# Shaping a Minibinder Against a Phage Integrase SAM-like Domain

The target is an N-terminal phage integrase SAM-like domain-containing protein from Bacillota, possibly just one domain of it.

Target sequence: MRDFLKIFVNLYGTSKWSPSTFSSKVSSIENYINPIIGDWKLNEITTKGLSKYYNDLLSVPEVPRSNRKATGRCVQPANIKKIHDIIRCALNQAIRWE

Starting minibinder, 90 residues: SRMEAEAIETNARWLRRGVREIRRGRRRGRARERLRAFFEEYRLQIRAQAELFGPERLEAIIRRAERLVPPEDRPEARLAAREILRIVRE

Predicted structure:
């Protein structure tokens, strides 16, 4: 997963995303995706496995933005939706590249 | 080469936007400032391309992208390419 997301960001993301979107999605990958599921094999990712991952995120401390202090709260549903959109787009692109 | 083709198209778009910034800047004597500010916004994406391809291969990709720019814009496109490569080499 981690190695694929690097290619996805560095090729797809550089081409498709505005600078602000690029920065935001890279931060989400580094803070919430790679630390938890970065070692997952692409061919073994399932809807059930992802649903558990999204549910587990509700108990993960939110990483503060660079100009803010930590609040102590966990990842919010709106952020989980953004994470899901990144993963869905990346997995769809993996199919297109294969 | 599919990856290179996609990167060539991306850089051609960036070069065309750089040409626009140069021309806007020349009207007020600020061409260099505008060009530098524009590519500074894209710093992370430029460095991500350099990580993927390496600086030598990325330079070749940028040179091919210049040929996709209309001939009348190529002098300005070369200035834009020089600014991208400056960020790559930092």
């Amino acid at each position: 997963m981690r190695d694929f997301l690097k290619i996805f960001v560095n090729l797809y993301g550089t081409s498709k995303w505005s600078p602000s979107t690029f920065s935001s999605k890279v931060s989400s990958i580094e803070n919430y995706i790679n630390p938890i599921i970065g070692d997952w094999k692409l061919n073994e990712i399932t809807t059930k496995g992802l649903s558990k991952y999204y549910n587990d995120l509700l108990s993960v401390p939110e990483v503060p933005r660079s100009n803010r202090k930590a609040t102590g709260r966990c990842v919010q549903p709106a952020n989980i939706k953004k994470i899901h959109d990144i993963i869905r787009c990346a997995l769809n692109q993996a199919i297109r590249w294969e | 080469s599919r990856m290179e083709a996609e990167a060539i198209e991306t850089n051609a778009r960036w070069l065309r936007r750089g040409v626009r910034e140069i021309r806007r800047g020349r009207r007020r004597g600020r061409a260099r400032e505008r060009l530098r500010a524009f590519f500074e916004e894209y710093r992370l994406q430029i460095r991500a391309q350099a990580e993927l391809f390496g600086p030598e291969r990325l330079e070749a990709i940028i040179r091919r992208a210049e040929r996709l720019v209309p001939p009348e814009d190529r002098p300005e496109a070369r200035l834009a390419a020089r600014e991208i490569l400056r960020i790559v080499r930092e």

The site centres on a helical stretch of the target bearing K6, N10, L11, T14 and S15, followed by a short loop at W17 and S18 and a helix bearing P19 and F22. The binder's first helix meets target L11 and S15, while its second spans the site from target K6 to F22. All structures and binding outcomes here are computed predictions, not measurements.

## The middle of the second helix

Problem: Would the binder mutant A48L be expected to bind better or worse than the starting design?

Solution: Far worse, by prediction. Binder A48 rests against target N10 and hydrogen bonds to it through its backbone. With leucine, the binder cannot be placed reliably on the target. The helices probably approach too closely here for a larger side chain.

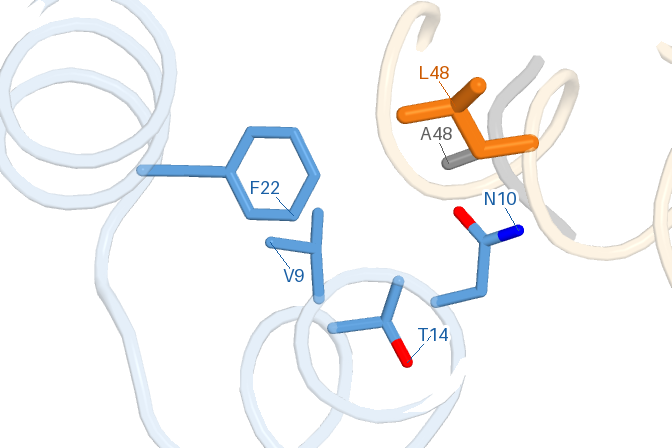
A48L beside target V9, N10, T14 and F22, with the old side chain gray, the new one orange and target residues blue. Here and below, any dashes link polar atoms that lie close in one sampled model; some don't hold up in repeat predictions, and the text doesn't count them.

Problem: Compared with the starting design, does E41A improve binding?

Solution: No, predicted binding is on a par, so the mutation is not kept. Binder E41 only grazes target P19, and alanine does likewise. Neither the glutamate's length nor its charge seems to contribute much.

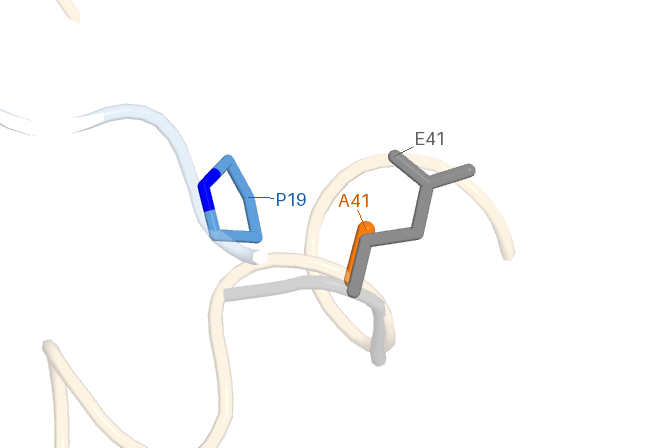
E41A beside target P19.

## Around target K6 and L11

Problem: True or false: E6D would cost the binder some of its binding.

Solution: True, modelled binding falls. Binder E6, on the first helix, lies against target L11, whereas aspartate only brushes target L11 and W97. Since the charge is unchanged, the likely cause is reach: glutamate has one more methylene to lay against the leucine.

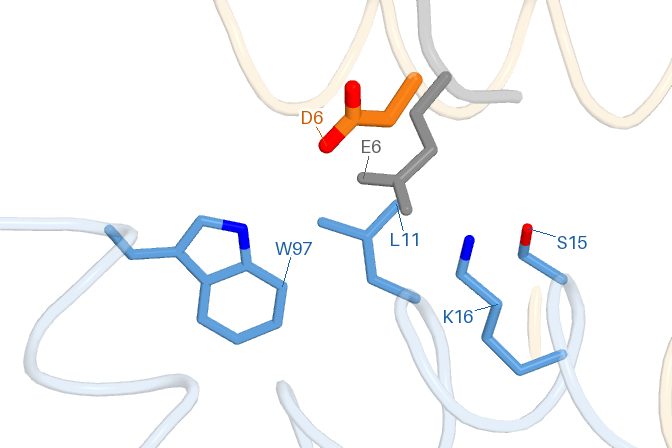
E6D with target L11, S15, K16 and W97.

Problem: Would E51D bind better or worse than the starting design?

Solution: Neither; the prediction is about the same, and E51 stays. This second-helix glutamate touches target K6, forms a salt bridge with it and hydrogen bonds to target N10. Aspartate keeps only the salt bridge, while binder E41 settles against target P19. The charge pairing may be the part that matters.

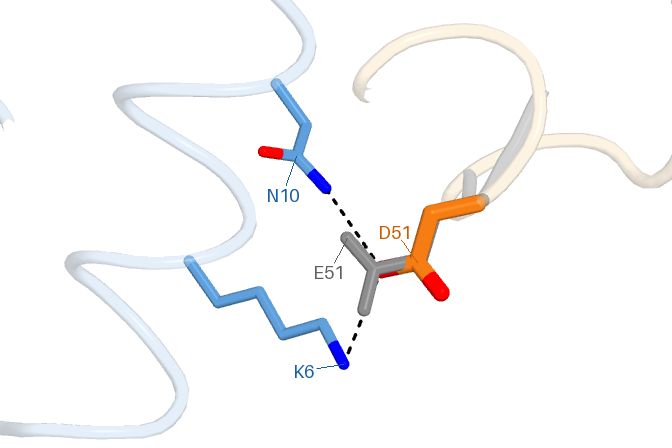
E51D with target K6 and N10.

Problem: Set against the starting design, does F53R bind more strongly?

Solution: No, computed binding declines sharply. Both side chains at this second-helix position merely skim target L11. Binder M3 gains contact with target W97, but binder E6 loses its packing against target L11, and binder E51 its hydrogen bond to target N10. A long, charged side chain may unsettle its neighbours, though the direct contacts explain little.

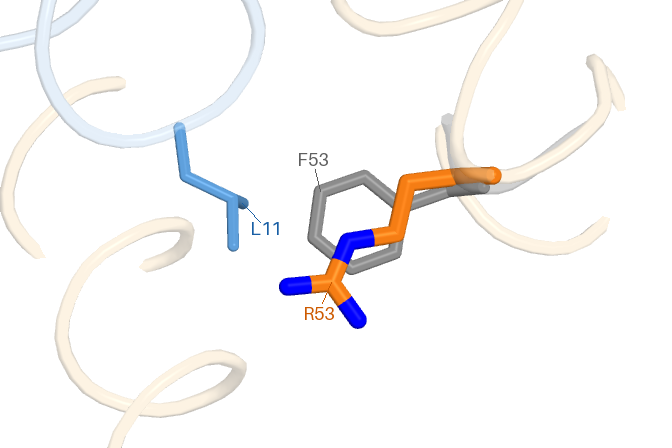
F53R beside target L11.

## The target's loop and P19

Problem: True or false: Q45V would weaken binding.

Solution: True, and the predicted loss is large. Binder Q45 lies against target T14 and F22 and hydrogen bonds to the backbone of target T14 and W17. Valine keeps the packing but has no amide to make those bonds. Binder T10 and R13 also lose their hydrogen bonds to target S15, and a new contact between binder L44 and target S23 does not compensate. The glutamine appears to anchor the binder at the loop.

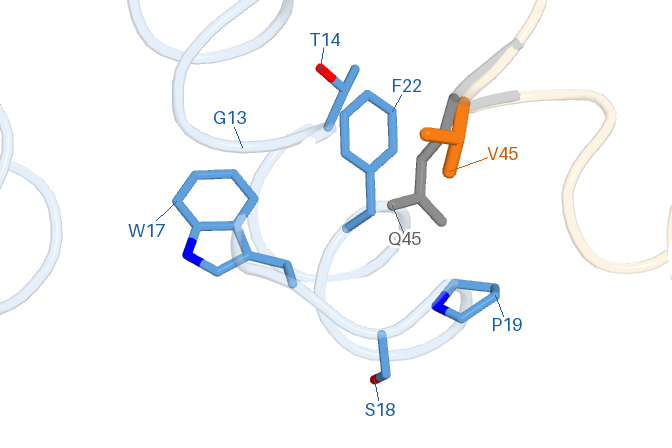
Q45V among target G13, T14, W17, S18, P19 and F22.

Problem: Would Y42E fare better or worse than the starting design?

Solution: Much worse, as modelled. Binder Y42 sits against target P19, and with glutamate no dependable bound arrangement emerges. Aromatic rings pair well with proline rings, and a carboxylate is probably a poor substitute on that nonpolar surface.

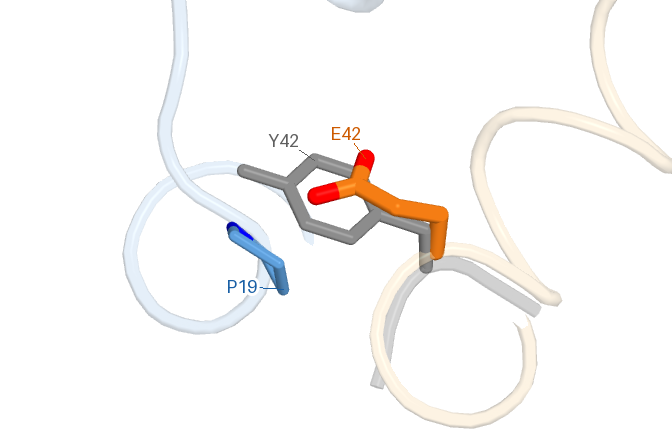
Y42E beside target P19.

## The face from target N10 to P19

Problem: Does M3S improve on the starting design?

Solution: No, expected binding is about level, and M3 stays. Serine, like methionine, contacts target L11 from the first helix. Binder E41 gains packing against target P19, while binder E6 loses its packing against target L11, and binder T10 and R13 their hydrogen bonds to target S15. Those bonds therefore seem dispensable, which points to the loop bonds as the main loss in Q45V.

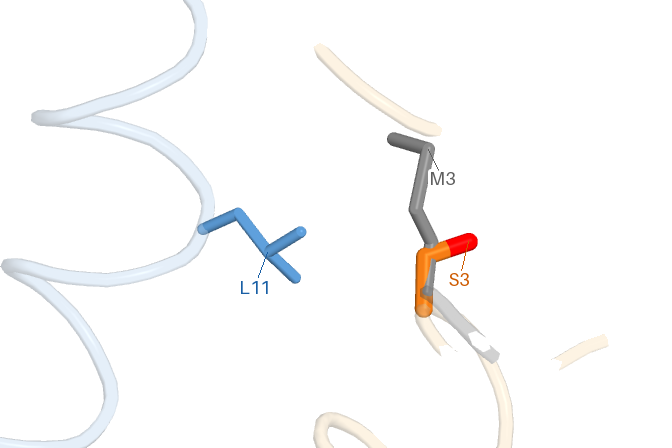
M3S beside target L11.

Problem: True or false: Q49L would cost the binder some binding.

Solution: False; it is predicted to gain binding, and Q49L becomes the best design so far. Binder Q49, on the second helix, rests on target T14, while leucine only lightly touches target N10 and T14. The contacts do not explain the gain. One possibility is that a nonpolar side chain is cheaper to shield from water than an amide with no hydrogen bond to the target.

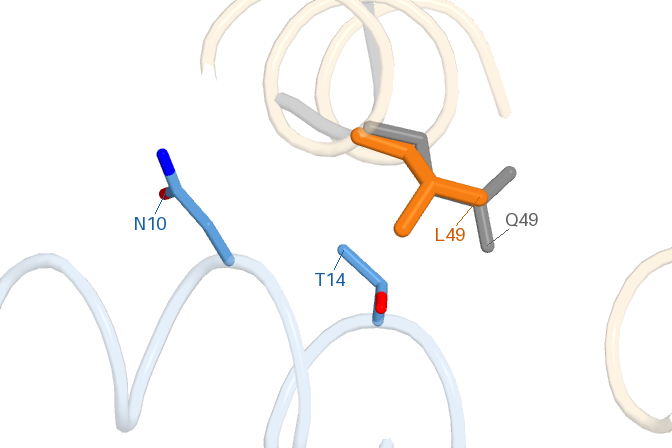
Q49L with target N10 and T14.

Problem: With Q49L carried forward, would L52I bind better or worse than the best design so far?

Solution: Far worse, by prediction. Binder L52 lies across target N10 and L11, but isoleucine keeps only the N10 contact. Binder F53 now presses on target L11, and binder E6 ceases to. The isomers are equal in size, so shape is the likely issue: isoleucine branches right beside the backbone.

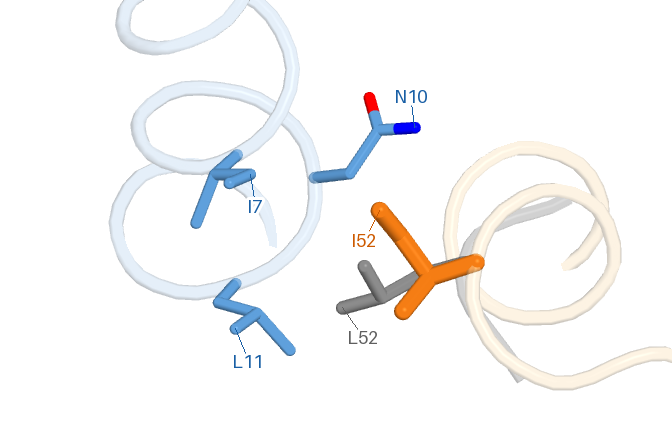
L52I with target I7, N10 and L11.

Problem: Compared with the best design so far, does Y42L improve binding?

Solution: No, modelled binding drops steeply. Where the binder's tyrosine lies against target P19, leucine scarcely reaches it. Together with Y42E, this suggests that the proline needs a broad, flat ring, and that being nonpolar is not enough.

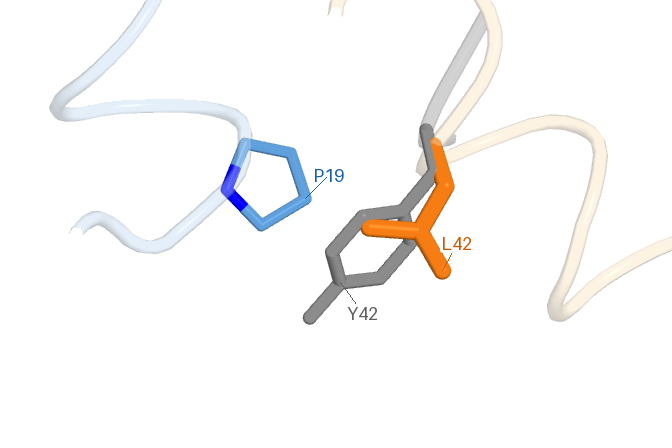
Y42L beside target P19.

Problem: True or false: L52V would loosen the binder's hold on the target.

Solution: True, with a large computed loss. Valine still contacts target N10 and L11, as leucine does. As with isoleucine, binder F53 replaces binder E6 against target L11, and here binder T10 and R13 also lose their hydrogen bonds to target S15. Both replacements are beta-branched, which suits helices less well and may change how the binder sits.

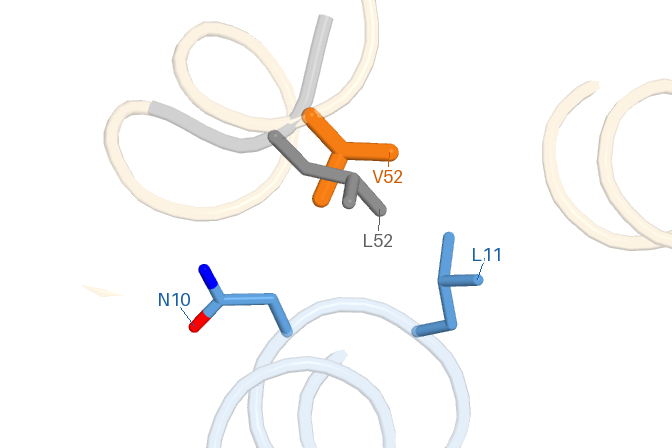
L52V with target N10 and L11.

## Facing target K6 and N10

Problem: Now that L49 is present, would E51D bind better or worse than the best design so far?

Solution: Neither; predicted binding is again similar, and E51 stays. Aspartate gives up the packing against target K6 but keeps the salt bridge and, this time, the hydrogen bond to target N10. Binder F53 also settles on target L11. Either length of acid seems to serve.

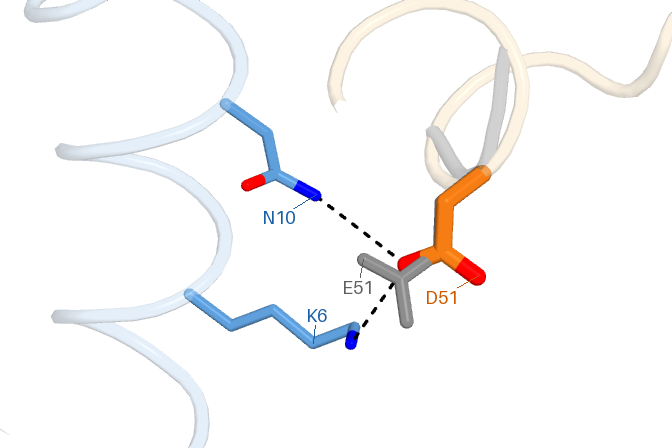
E51D beside target K6 and N10.

Problem: Does E51M bind more strongly than the best design so far?

Solution: No, it is expected to bind far more weakly. Methionine makes no lasting contact with the target, so the glutamate's links to target K6 and N10 vanish. Binder A48 also loses its backbone hydrogen bond to target N10. Since aspartate is tolerated, the carboxylate facing the lysine looks like the essential feature.

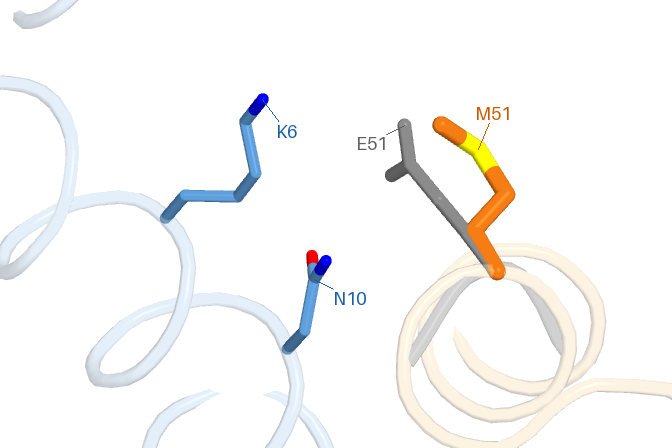
E51M with target K6 and N10.

Problem: True or false: A48L would cost binding in the design carrying L49.

Solution: True, and the predicted cost is again large. Alanine's close contact and backbone hydrogen bond with target N10 give way to a complex too uncertain to interpret. The change next door apparently makes no room for leucine.

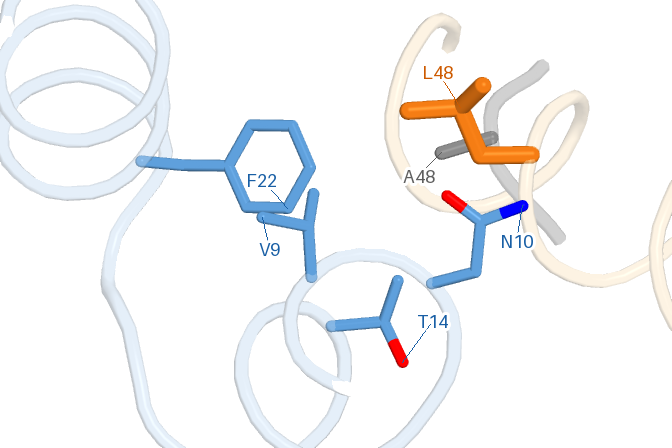
A48L among target V9, N10, T14 and F22.

## Between target L11 and T14

Problem: Would L49F bind better or worse than the best design so far?

Solution: Better, as modelled, and F49 is carried forward. Leucine only grazes target N10 and T14, whereas phenylalanine lies against target L11 and T14. Binder W14 also gains packing with target T14, and binder E41 with target P19. Binder R13 shifts its hydrogen bond to the backbone of target S15, and binder A48 loses its bond to target N10. The larger ring probably covers a nonpolar patch that leucine leaves partly open.

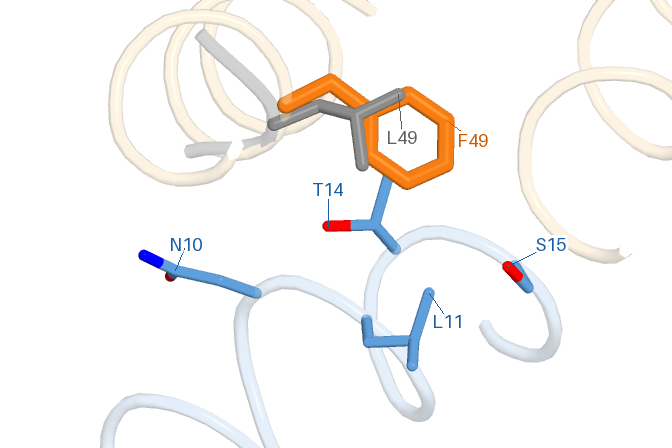
L49F with target N10, L11, T14 and S15.

Problem: Compared with the best design so far, does F49K improve binding?

Solution: No, computed binding declines greatly. Lysine hydrogen bonds to target S15 but abandons the ring's packing against target L11 and T14. Binder W14 and E41 lose their new packing too, although binder A48 regains its bond to target N10 and binder F53 meets target L11. Polar bonds seem poor compensation for nonpolar cover here.

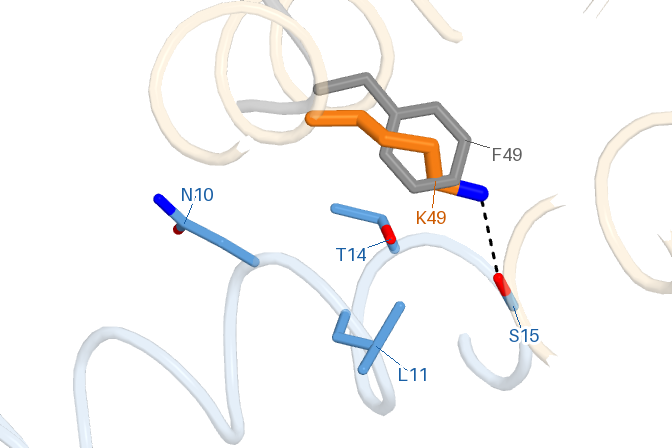
F49K with target N10, L11, T14 and S15.

## What this target wants

The best design overall differs from the start only by Q49F, reached by way of leucine. It is predicted to bind better than the start, with a confidently modelled interface.

Final sequence: SRMEAEAIETNARWLRRGVREIRRGRRRGRARERLRAFFEEYRLQIRAFAELFGPERLEAIIRRAERLVPPEDRPEARLAAREILRIVRE

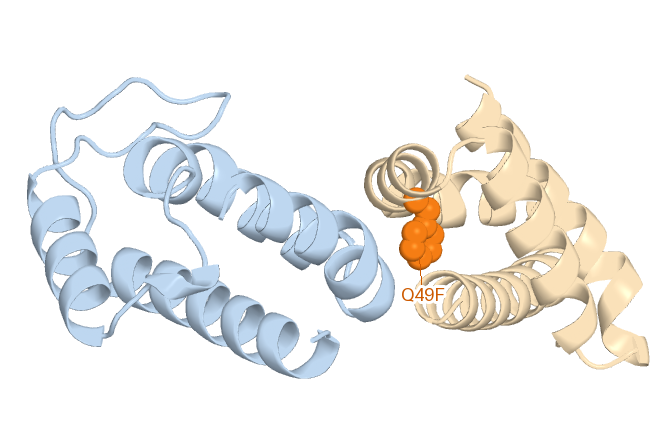
The final complex, with the target pale blue, the binder pale orange and the Q49F side chain as orange spheres.

The predictions favor an interface carried mainly by the binder's second helix. They favor an aromatic ring at binder position 42 against target P19, glutamine at 45 to bond with the backbone of target T14 and W17, and a small residue such as alanine at 48 against target N10. Binder position 49 does best with a large nonpolar side chain over target L11 and T14, phenylalanine leading those tried. Binder position 51 calls for an acid facing target K6, and 52 for leucine across target N10 and L11.

At the edges, the predictions favor keeping binder E6 and F53, while serine at 3 and alanine at 41 are tolerated in the starting design. They argue against glutamate or leucine at binder position 42, losing the amide at 45, bulk at 48, positive charge at 49 or 53, losing the acid at 51, beta-branching at 52, and shortening the glutamate at 6.